# Antibody Fv edits against a Vibrio YqcC-like domain-containing protein

The target is a YqcC-like domain-containing protein from Vibrio, possibly a single domain of it: MNTVQISTHIENLKRALQQQALWESTPPSSQALSSDQPFAYDTLEPHQWLQWVFIVRIEALILAGQPLPTGFELSPYFEEVWKDDESKAKVLAAVSAIDKAFSSC

The starting Fv, with its heavy chain (HC) and light chain (LC) each numbered sequentially: VH: QVQLQQSGPRLVRPSQTLSLTCAISGDSISSKAVRWSWIRQSPSRGLEWLGRTYYRSSWQNDYAVSVKSRITVNPDTSRNQFTLQLNSVTPEDTALYYCARSDLGNIFPYFQYWGQGTLVTVSS VL: QSALTQPASVSGSPGQSITISCTGTSSDVERYGYFSWYQQHPDKAPKVLLYDNSERASGVSSRFSGSKSGNTASLTISGLQAEDQADYHCSSQTSSGYWVFGGGTKLTVL

The two are predicted to dock like this:
Amino acid sequence: MNTVQISTHIENLKRALQQQALWESTPPSSQALSSDQPFAYDTLEPHQWLQWVFIVRIEALILAGQPLPTGFELSPYFEEVWKDDESKAKVLAAVSAIDKAFSSC
Amino acid sequence: QVQLQQSGPRLVRPSQTLSLTCAISGDSISSKAVRWSWIRQSPSRGLEWLGRTYYRSSWQNDYAVSVKSRITVNPDTSRNQFTLQLNSVTPEDTALYYCARSDLGNIFPYFQYWGQGTLVTVSS
Amino acid sequence: QSALTQPASVSGSPGQSITISCTGTSSDVERYGYFSWYQQHPDKAPKVLLYDNSERASGVSSRFSGSKSGNTASLTISGLQAEDQADYHCSSQTSSGYWVFGGGTKLTVL
């Protein structure tokens, strides 16, 4: 798995979230971030999970030089929750690119 | 609450097909956030993951190499359940069988929900 | 044949701390490096204790902790109690995304 390539995809996801007005300045509560449900769907909006859970975790692994995961897949969930929502199109494209990059490892 | 309830025969003769069912309540088998697995346990080999089914544009399956030629895991969306079929069983397939759910949103997934277990004996 | 090696048994006295190891092969487990741990009481299904090497599952006592060094994961149980007597299984994914489990460790509380 190419860490430089993954970092580029993470930066593209951040940019897509910002471009579609989904990037937040204030984090969710610690209780909301501690959900044990898939994608924290009981406590977080889908874009919040990307920003405050996924991006935070992947960047921490990259910074620490630790192995990147291969046991997750984002597109099935995000394509479903944002189906027919064109205001999420750039974020969905970035999510798809991340899935492809992680699956080639 | 998510619950996985297993059913199926407990005695299977050699060369026959082992067939078990896992019924899901409190969740949907069609959830795009999870994957559904079968895992077995024997004294000699401990816990052994057998395979899974999940939905991604269409129903997908991944099977452990050790059973790939004999295993089928099928979803049943109308009954909200999934099944295990293991063909051509031998006494080495005697084990306690579990169904379990893993979570795609946990970046390093694990099995949070397990069925109650079904002991299947393969014997003449 | 398991890619994950655990001691067959460990024992401890009430109030003590014990550690159970789980060591992977250098070819597969070193690459993934992320472990989960399951507790299994007799005649019951496994119950997840830890994931992501050190994260406790919901409702799990802080007496259970985990760490990883190289290709060896460790589960530590502090303040050992009688109900901790159980089998403990480590698990990880292979490079192909398939699951492997350790052989299990029987903990006896004396």
């Amino acid at each position: 798995m190419n860490t430089v390539q993954i970092s580029t995809h993470i930066e593209n996801l951040k940019r897509a979230l910002q471009q579609q007005a989904l990037w937040e300045s204030t984090p969710p509560s610690s209780q909301a971030l501690s959900s044990d449900q898939p994608f924290a769907y009981d406590t977080l909006e889908p874009h919040q999970w990307l920003q405050w859970v996924f991006i935070v975790r992947i960047e921490a692994l990259i910074l620490a030089g630790q192995p990147l995961p291969t046991g997750f897949e984002l597109s099935p969930y995000f394509e479903e929750v944002w189906k027919d929502d064109e205001s999420k199109a750039k974020v969905l494209a970035a999510v798809s690119a991340i899935d492809k990059a992680f699956s080639s490892c | 609450q998510v619950q996985l309830q297993q059913s199926g025969p407990r005695l299977v003769r050699p060369s026959q097909t082992l067939s078990l069912t896992c019924a899901i309540s409190g969740d949907s088998i069609s959830s795009k956030a999870v994957r559904w697995s079968w895992i077995r346990q024997s004294p000699s080999r401990g816990l052994e993951w057998l395979g899974r089914t999940y939905y991604r544009s269409s129903w997908q399956n991944d099977y452990a190499v050790s059973v790939k030629s004999r295993i089928t895991v099928n979803p049943d969306t109308s009954r909200n359940q999934f099944t295990l079929q293991l063909n051509s069983v031998t006494p080495e397939d005697t084990a306690l069988y579990y169904c379990a759910r893993s979570d795609l949103g946990n970046i390093f997934p694990y099995f949070q929900y397990w069925g109650q277990g079904t002991l299947v004996t393969v014997s003449s | 044949q398991s890619a994950l090696t655990q001691p067959a048994s460990v024992s401890g006295s009430p109030g003590q701390s014990i550690t159970i190891s789980c060591t992977g092969t250098s070819s597969d487990v070193e690459r993934y490096g992320y472990f989960s741990w399951y507790q299994q009481h007799p005649d019951k299904a496994p119950k997840v204790l830890l994931y992501d090497n050190s994260e406790r599952a919901s409702g799990v006592s802080s007496r259970f902790s985990g760490s990883k060094s190289g290709n060896t994961a460790s589960l530590t149980i502090s303040g050992l109690q009688a109900e901790d007597q159980a089998d403990y299984h480590c698990s990880s994914q292979t490079s192909s995304g398939y699951w492997v489990f350790g052989g299990g460790t029987k903990l006896t509380v004396l």

All structures and binding changes here are computed predictions, not measurements.

Mutant 1. HC L104I moves the side-chain branch of a CDR-H3 leucine that rests against target F39. The predicted effect on binding is neutral. Isoleucine keeps that contact and adds target E73, so the site seems to accept either shape. The starting design remains the running best.

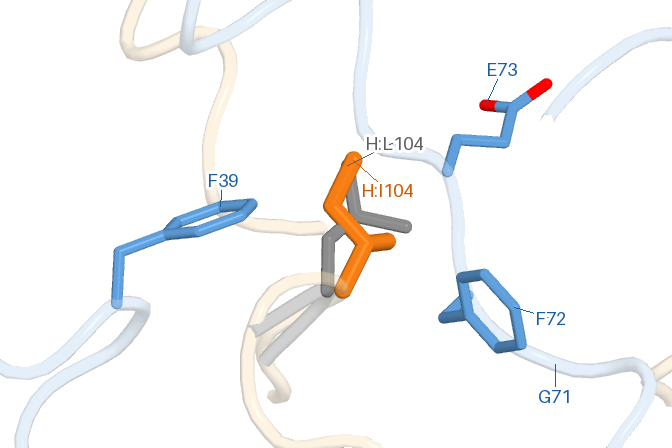
HC L104I near target F39 and E73, with the old side chain gray, the new one orange and target residues blue. Here and below, any dashes link polar atoms that lie close in one sampled model; a bond that most other predictions lack is treated as absent in the text.

Mutant 2. HC G105L adds a side chain where CDR-H3 only grazes target F39 and W49. When binding is modelled, the edit hurts it badly. No reliable pose emerges, so contacts cannot explain the loss. The loop may need glycine's small size or backbone freedom here.

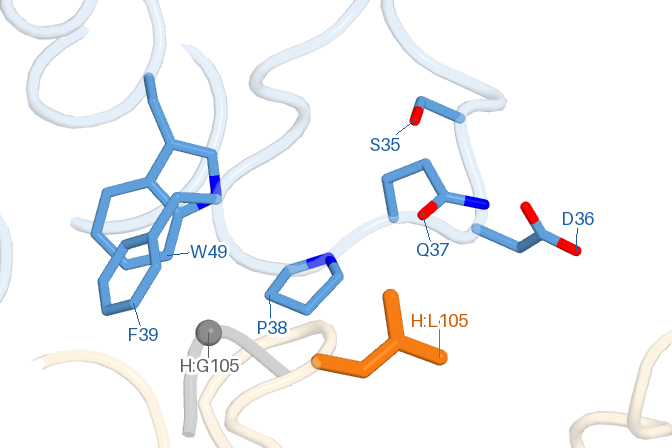
HC G105L with target S35 through F39 and W49.

Mutant 3. HC P109F replaces a CDR-H3 proline that lies against target G71. Per the model, this appears to compromise binding severely. The complex cannot be placed with confidence. Phenylalanine may be too large, or the loop may depend on proline's restricted backbone.

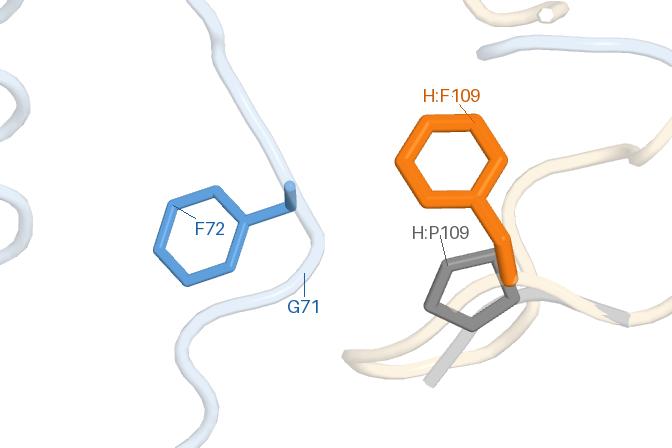
HC P109F laid onto the earlier design's pose, beside target G71 and F72.

Mutant 4. HC I107L alters the CDR-H3 residue nestled among target F54, R57, P69 and F72. The predicted outcome for binding is an improvement. Leucine keeps the same partners, while new hydrogen bonds link HC K32 and R35 to the backbones of target Y77 and G71, respectively. The gain may reflect a small settling of the wider interface. This mutant becomes the running best.

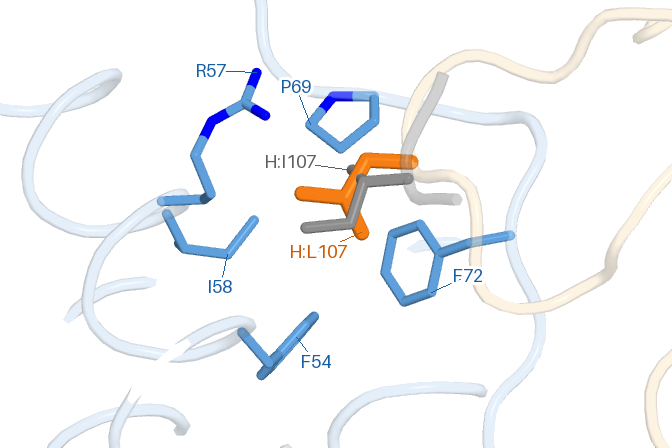
HC I107L among target F54, R57, I58, P69 and F72.

Mutant 5. HC L104I + LC T94D changes a leucine now touching target F39, E73 and P76, and a CDR-L3 threonine that brushes target T70. The mutant is predicted to bind less avidly than the running best. HC I104 trades target F39 for F72, LC D94 stays marginal, and HC K32 loses its backbone hydrogen bond. Since HC L104I alone is neutral in mutant 1, suspicion falls on the aspartate, though the background differs.

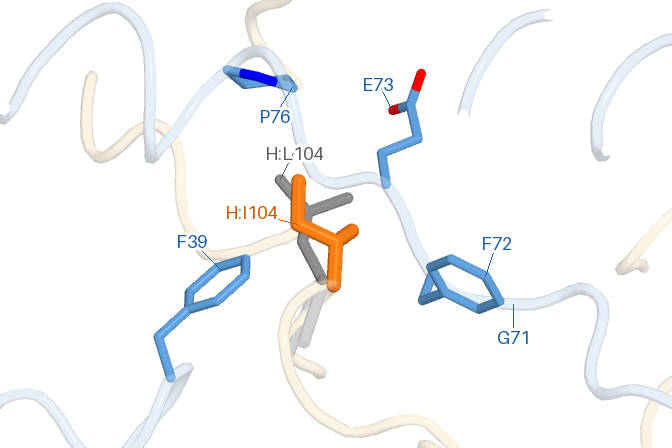
HC L104I with target F39, F72, E73 and P76.

Mutant 6. HC K32D + LC Y32T edits both CDR1 loops. The lysine forms a salt bridge with target E80 and contacts P76 and Y77, while the tyrosine has no steady partner. The predicted effect is strongly unfavorable. HC D32 puts a negative charge beside target E80, LC T32 only skims target P67 and T70, and hydrogen bonds to target G71 and E73 disappear. Charge repulsion is a plausible cause, but neither edit is tested alone.

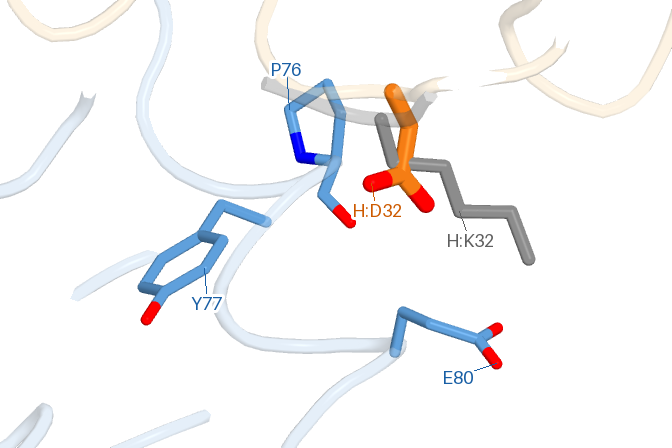
HC K32D beside target P76, Y77 and E80.

Mutant 7. HC R35E reverses the charge of a CDR-H1 arginine that pairs with target E73 and hydrogen-bonds to the backbone of target G71. Evaluated computationally, the edit greatly hurts binding. There is no dependable pose to inspect, but a glutamate facing target E73 would probably be repelled.

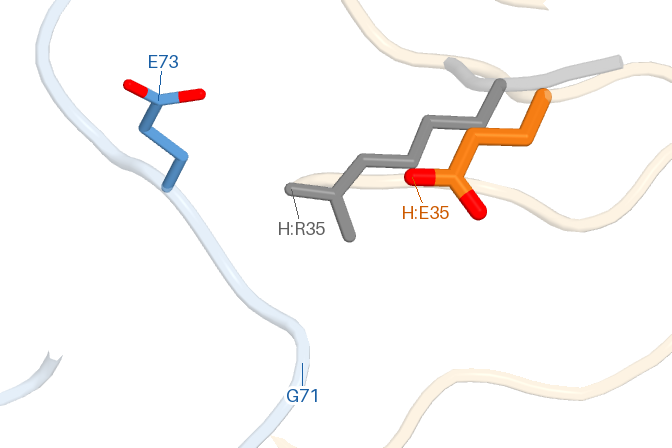
HC R35E beside target G71 and E73.

Mutant 8. HC A33I + HC L104I enlarges a CDR-H1 alanine on target P38 and F39 and revisits the leucine on target F39, E73 and P76. Per the model, the pair appears to boost binding. HC I33 additionally reaches target Y41 and Y77, HC I104 keeps the leucine's partners, and HC G105 gains a backbone hydrogen bond with target F39, although HC K32 loses some contacts. Fuller coverage of the aromatic patch may explain the gain, though HC A33I is never isolated. Both edits are carried forward.

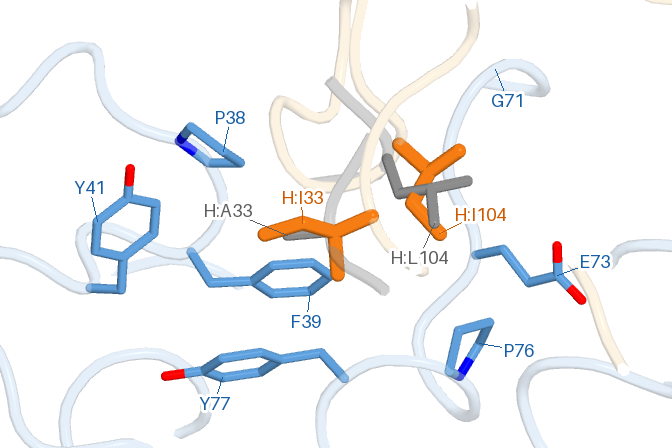
HC A33I + HC L104I with target P38, F39, Y41, E73, P76 and Y77.

Mutant 9. HC D103W + HC Q112N changes two CDR-H3 residues, an aspartate against target P38 and a glutamine at the fringe of target D36 and Q37. The computed outcome is a decline in binding. Tryptophan finds no partner beyond target P38, asparagine makes no lasting contact, and HC I104 slips off target F39. The added bulk may disturb the loop without burying more of the target, and the shorter amide could also contribute.

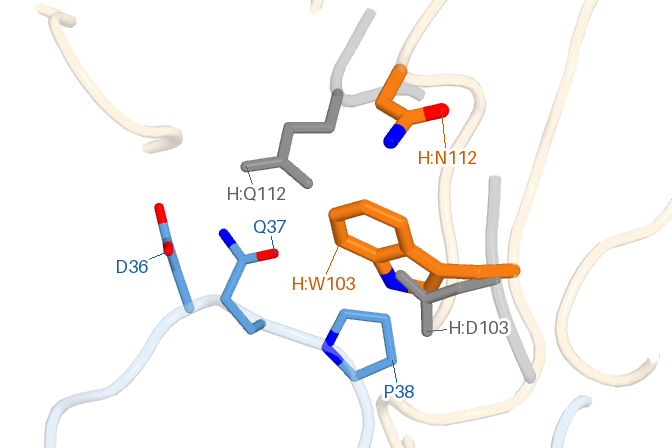
HC D103W + HC Q112N near target D36, Q37 and P38.

Mutant 10. HC D103E + LC Q93N lengthens the same aspartate on target P38 and shortens a CDR-L3 glutamine that grazes target G71. This mutant is expected to bind far less avidly than the running best. HC E103 still meets target P38, and LC N93 brushes target T70. However, HC I104 and G105 lose their backbone hydrogen bonds and HC I33 leaves target Y41, suggesting that one or both edits unseat CDR-H3.

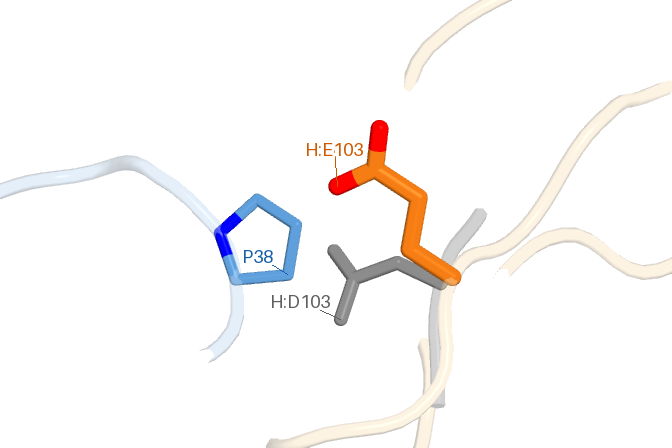
HC D103E beside target P38.

Mutant 11. LC G33D gives a side chain to a CDR-L1 glycine with no stable target contact. The predicted effect is favorable. Aspartate settles against target P67, while HC I104 loses contact with target F39. No salt bridge appears, so the benefit may come from added packing or a less flexible loop. The edit joins the running best.

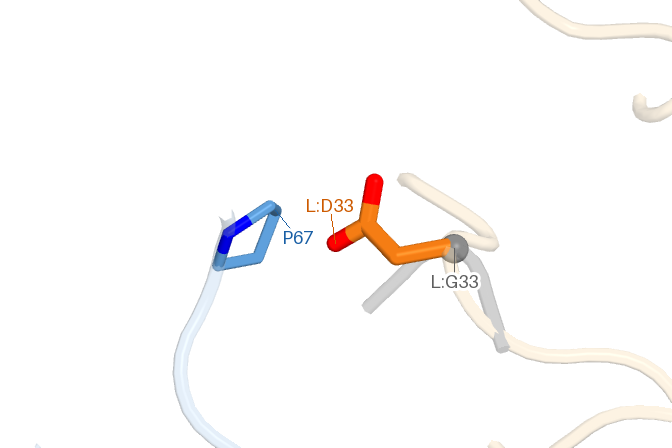
LC G33D beside target P67.

Mutant 12. HC N106E replaces a CDR-H3 asparagine that hydrogen-bonds to the backbone of target D36. In the modelled complex, it hurts binding. Glutamate loses that bond and only skims target G71 and F72. The HC G105 bond to target F39 and the HC I104 contact with target F72 also go. Asparagine's amide can donate a hydrogen bond and a carboxylate cannot, which may account for the loss.

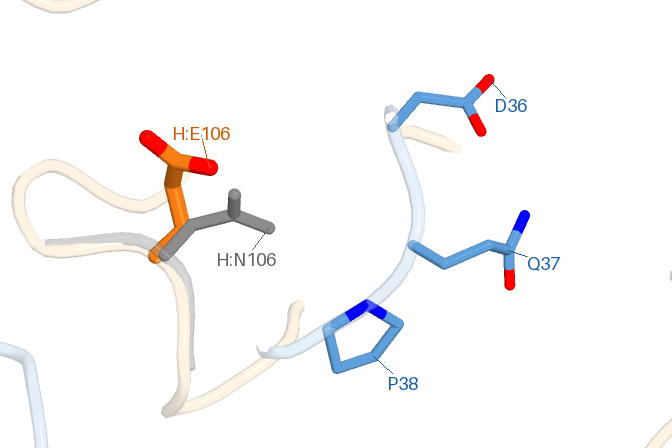
HC N106E near target D36, Q37 and P38.

Mutant 13. HC L107I restores the original residue among target F54, R57, P69 and F72. Per the prediction, the reversal appears to be neutral. Isoleucine keeps those partners and adds target W49. Leucine's advantage in mutant 4 therefore seems to depend on the surrounding sequence. The running best keeps leucine.

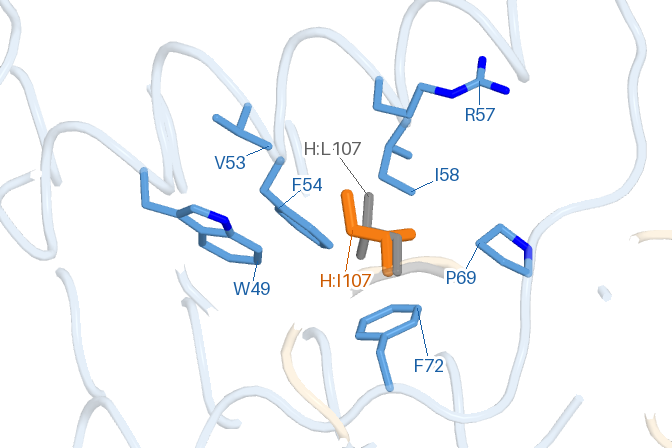
HC L107I among target W49, F54, R57, P69 and F72.

Mutant 14. LC Y34V + LC D52S removes a CDR-L1 tyrosine that lies on target P67 and bonds to its backbone, along with a CDR-L2 aspartate paired with target R57. The predicted outcome is a steep decline. Valine still touches the proline but has no hydroxyl for the bond, serine cannot keep the salt bridge, and HC F108 comes off target R57. Either polar loss could be responsible, and their shares cannot be separated.

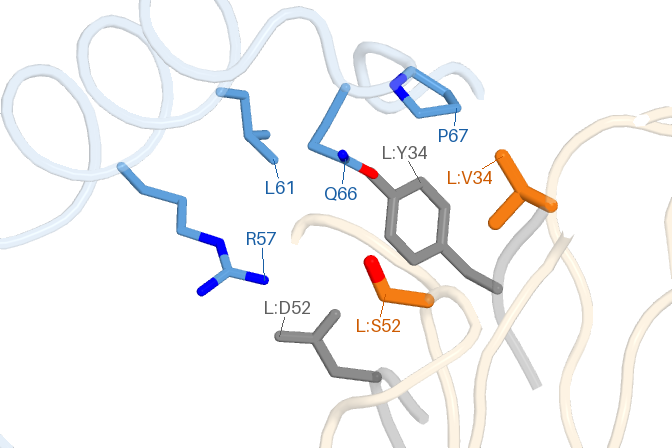
LC Y34V + LC D52S with target R57, L61, Q66 and P67.

Mutant 15. HC I33R + HC Y113F changes the isoleucine covering target P38, F39, Y41 and Y77, and a CDR-H3 tyrosine just within reach of target Q37. The mutant is predicted to bind much less avidly than the running best. Arginine keeps the same neighbors and phenylalanine has no steady partner, so the contacts alone do not explain the drop. One possibility is the cost of burying a charge in a largely nonpolar patch.

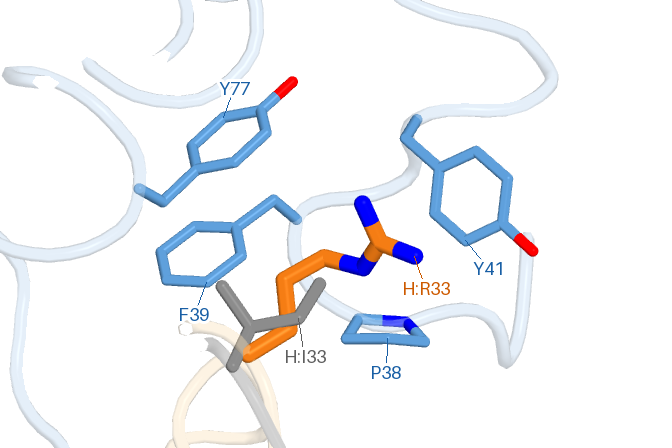
HC I33R among target P38, F39, Y41 and Y77.

Mutant 16. HC I104L + LC D33G undoes two earlier edits. The isoleucine contacts target F72, E73 and P76, and the aspartate meets target P67. The computed effect is unfavorable. Leucine loses target F72 and the backbone hydrogen bond with target E73, glycine gives up the proline contact, and HC G105 no longer bonds to target F39. The result fits the benefit of LC D33 in mutant 11, though the HC edit may matter too.

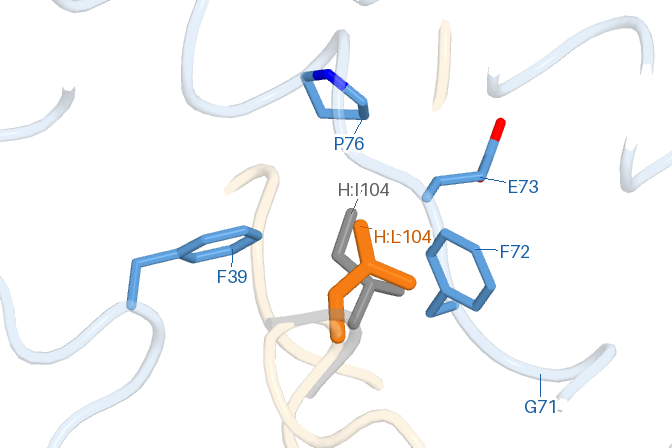
HC I104L with target F39, F72, E73 and P76.

Mutant 17. HC V34L + HC R35H alters adjacent CDR-H1 residues, a valine with no steady contact at this stage and the arginine paired with target E73. When binding is computed, the pair helps it. Neither new residue holds a stable target contact and the salt bridge is gone, so the contacts do not explain the gain. Better internal support for the loops is possible. The result suggests that mutant 7 suffers more from gaining an acid than from losing arginine. Both edits are kept.

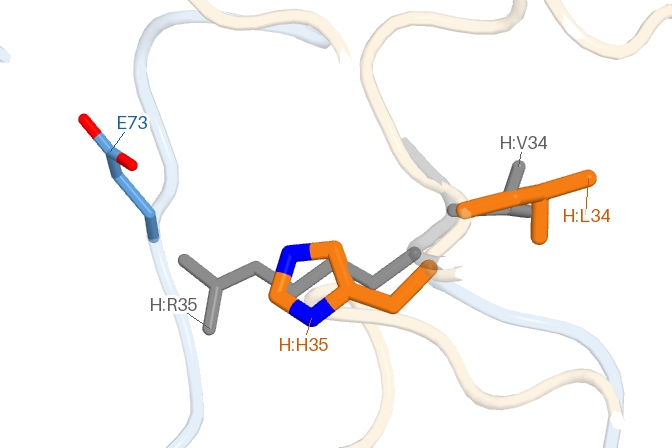
HC V34L + HC R35H near target E73.

Mutant 18. HC P109L puts an aliphatic side chain in place of the proline on target G71. Per the model, it appears to compromise binding heavily. The pose shifts, leaving leucine only grazing target R57. HC K32 switches its salt bridge from target E80 to E73, HC I33 loses target Y77, and HC R56 loses target P76. New contacts with target G71 elsewhere evidently do not compensate. Together with mutant 3, this suggests that proline holds CDR-H3 in a shape that fits.

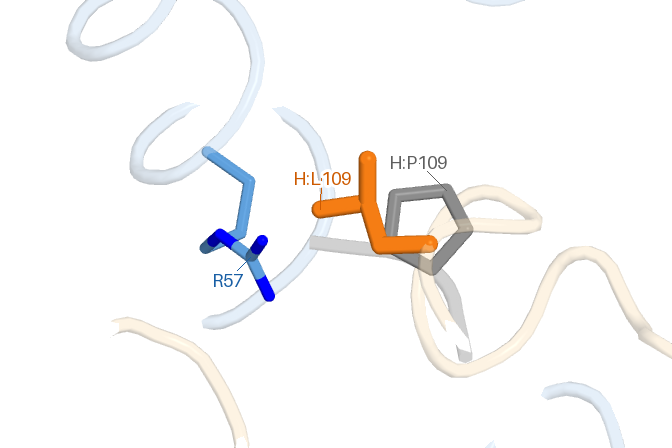
HC P109L near target R57, with the old binder laid onto the new pose.

The overall best is mutant 17, carrying HC A33I + V34L + R35H + L104I + I107L and LC G33D. It is predicted to bind far better than the starting design, with a confidently modelled interface.

Its sequence: VH: QVQLQQSGPRLVRPSQTLSLTCAISGDSISSKILHWSWIRQSPSRGLEWLGRTYYRSSWQNDYAVSVKSRITVNPDTSRNQFTLQLNSVTPEDTALYYCARSDIGNLFPYFQYWGQGTLVTVSS VL: QSALTQPASVSGSPGQSITISCTGTSSDVERYDYFSWYQQHPDKAPKVLLYDNSERASGVSSRFSGSKSGNTASLTISGLQAEDQADYHCSSQTSSGYWVFGGGTKLTVL

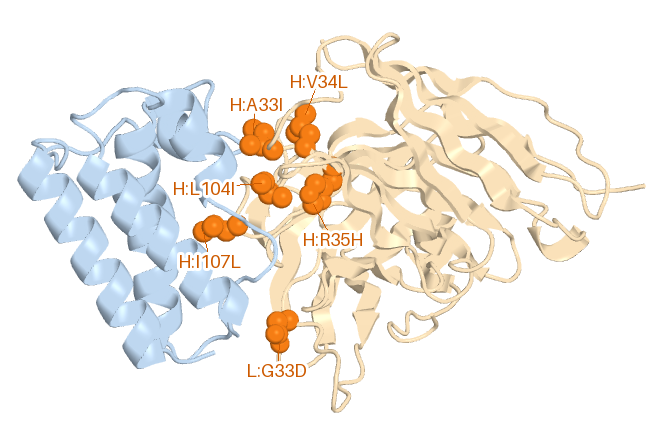
The final complex, with the target pale blue, the binder pale orange and side chains that differ from the start as orange spheres.

The predictions favor an interface built around CDR-H3, with branched aliphatic side chains at HC 104, against target F72, E73 and P76, and at HC 107, among target W49, F54, R57, P69 and F72. The choice between leucine and isoleucine depends on context. HC F108 adds aromatic packing on target R57 and P69. The loop fares best with HC G105 and N106, which bond to the backbones of target F39 and D36, and with HC P109 against target G71.

Around this core, the predictions favor a hydrophobic residue such as isoleucine at HC 33, and LC D33 and Y34 against target P67. Complementary charges pair HC K32 with target E80, HC R56 with target E73, and LC D52 with target R57. HC 35 needs no salt bridge when it is histidine beside HC L34. Several of these preferences rest on paired edits, and those for HC R56 and F108 on contacts alone.

The clearest changes to avoid are bulky replacements at HC 105 or 109 and glutamate at HC 35 or 106. Paired edits also argue, less directly, against an acid at HC 32 or LC 94, arginine at HC 33, larger residues at HC 103, and removing the polar contacts of LC Y34 and D52 together.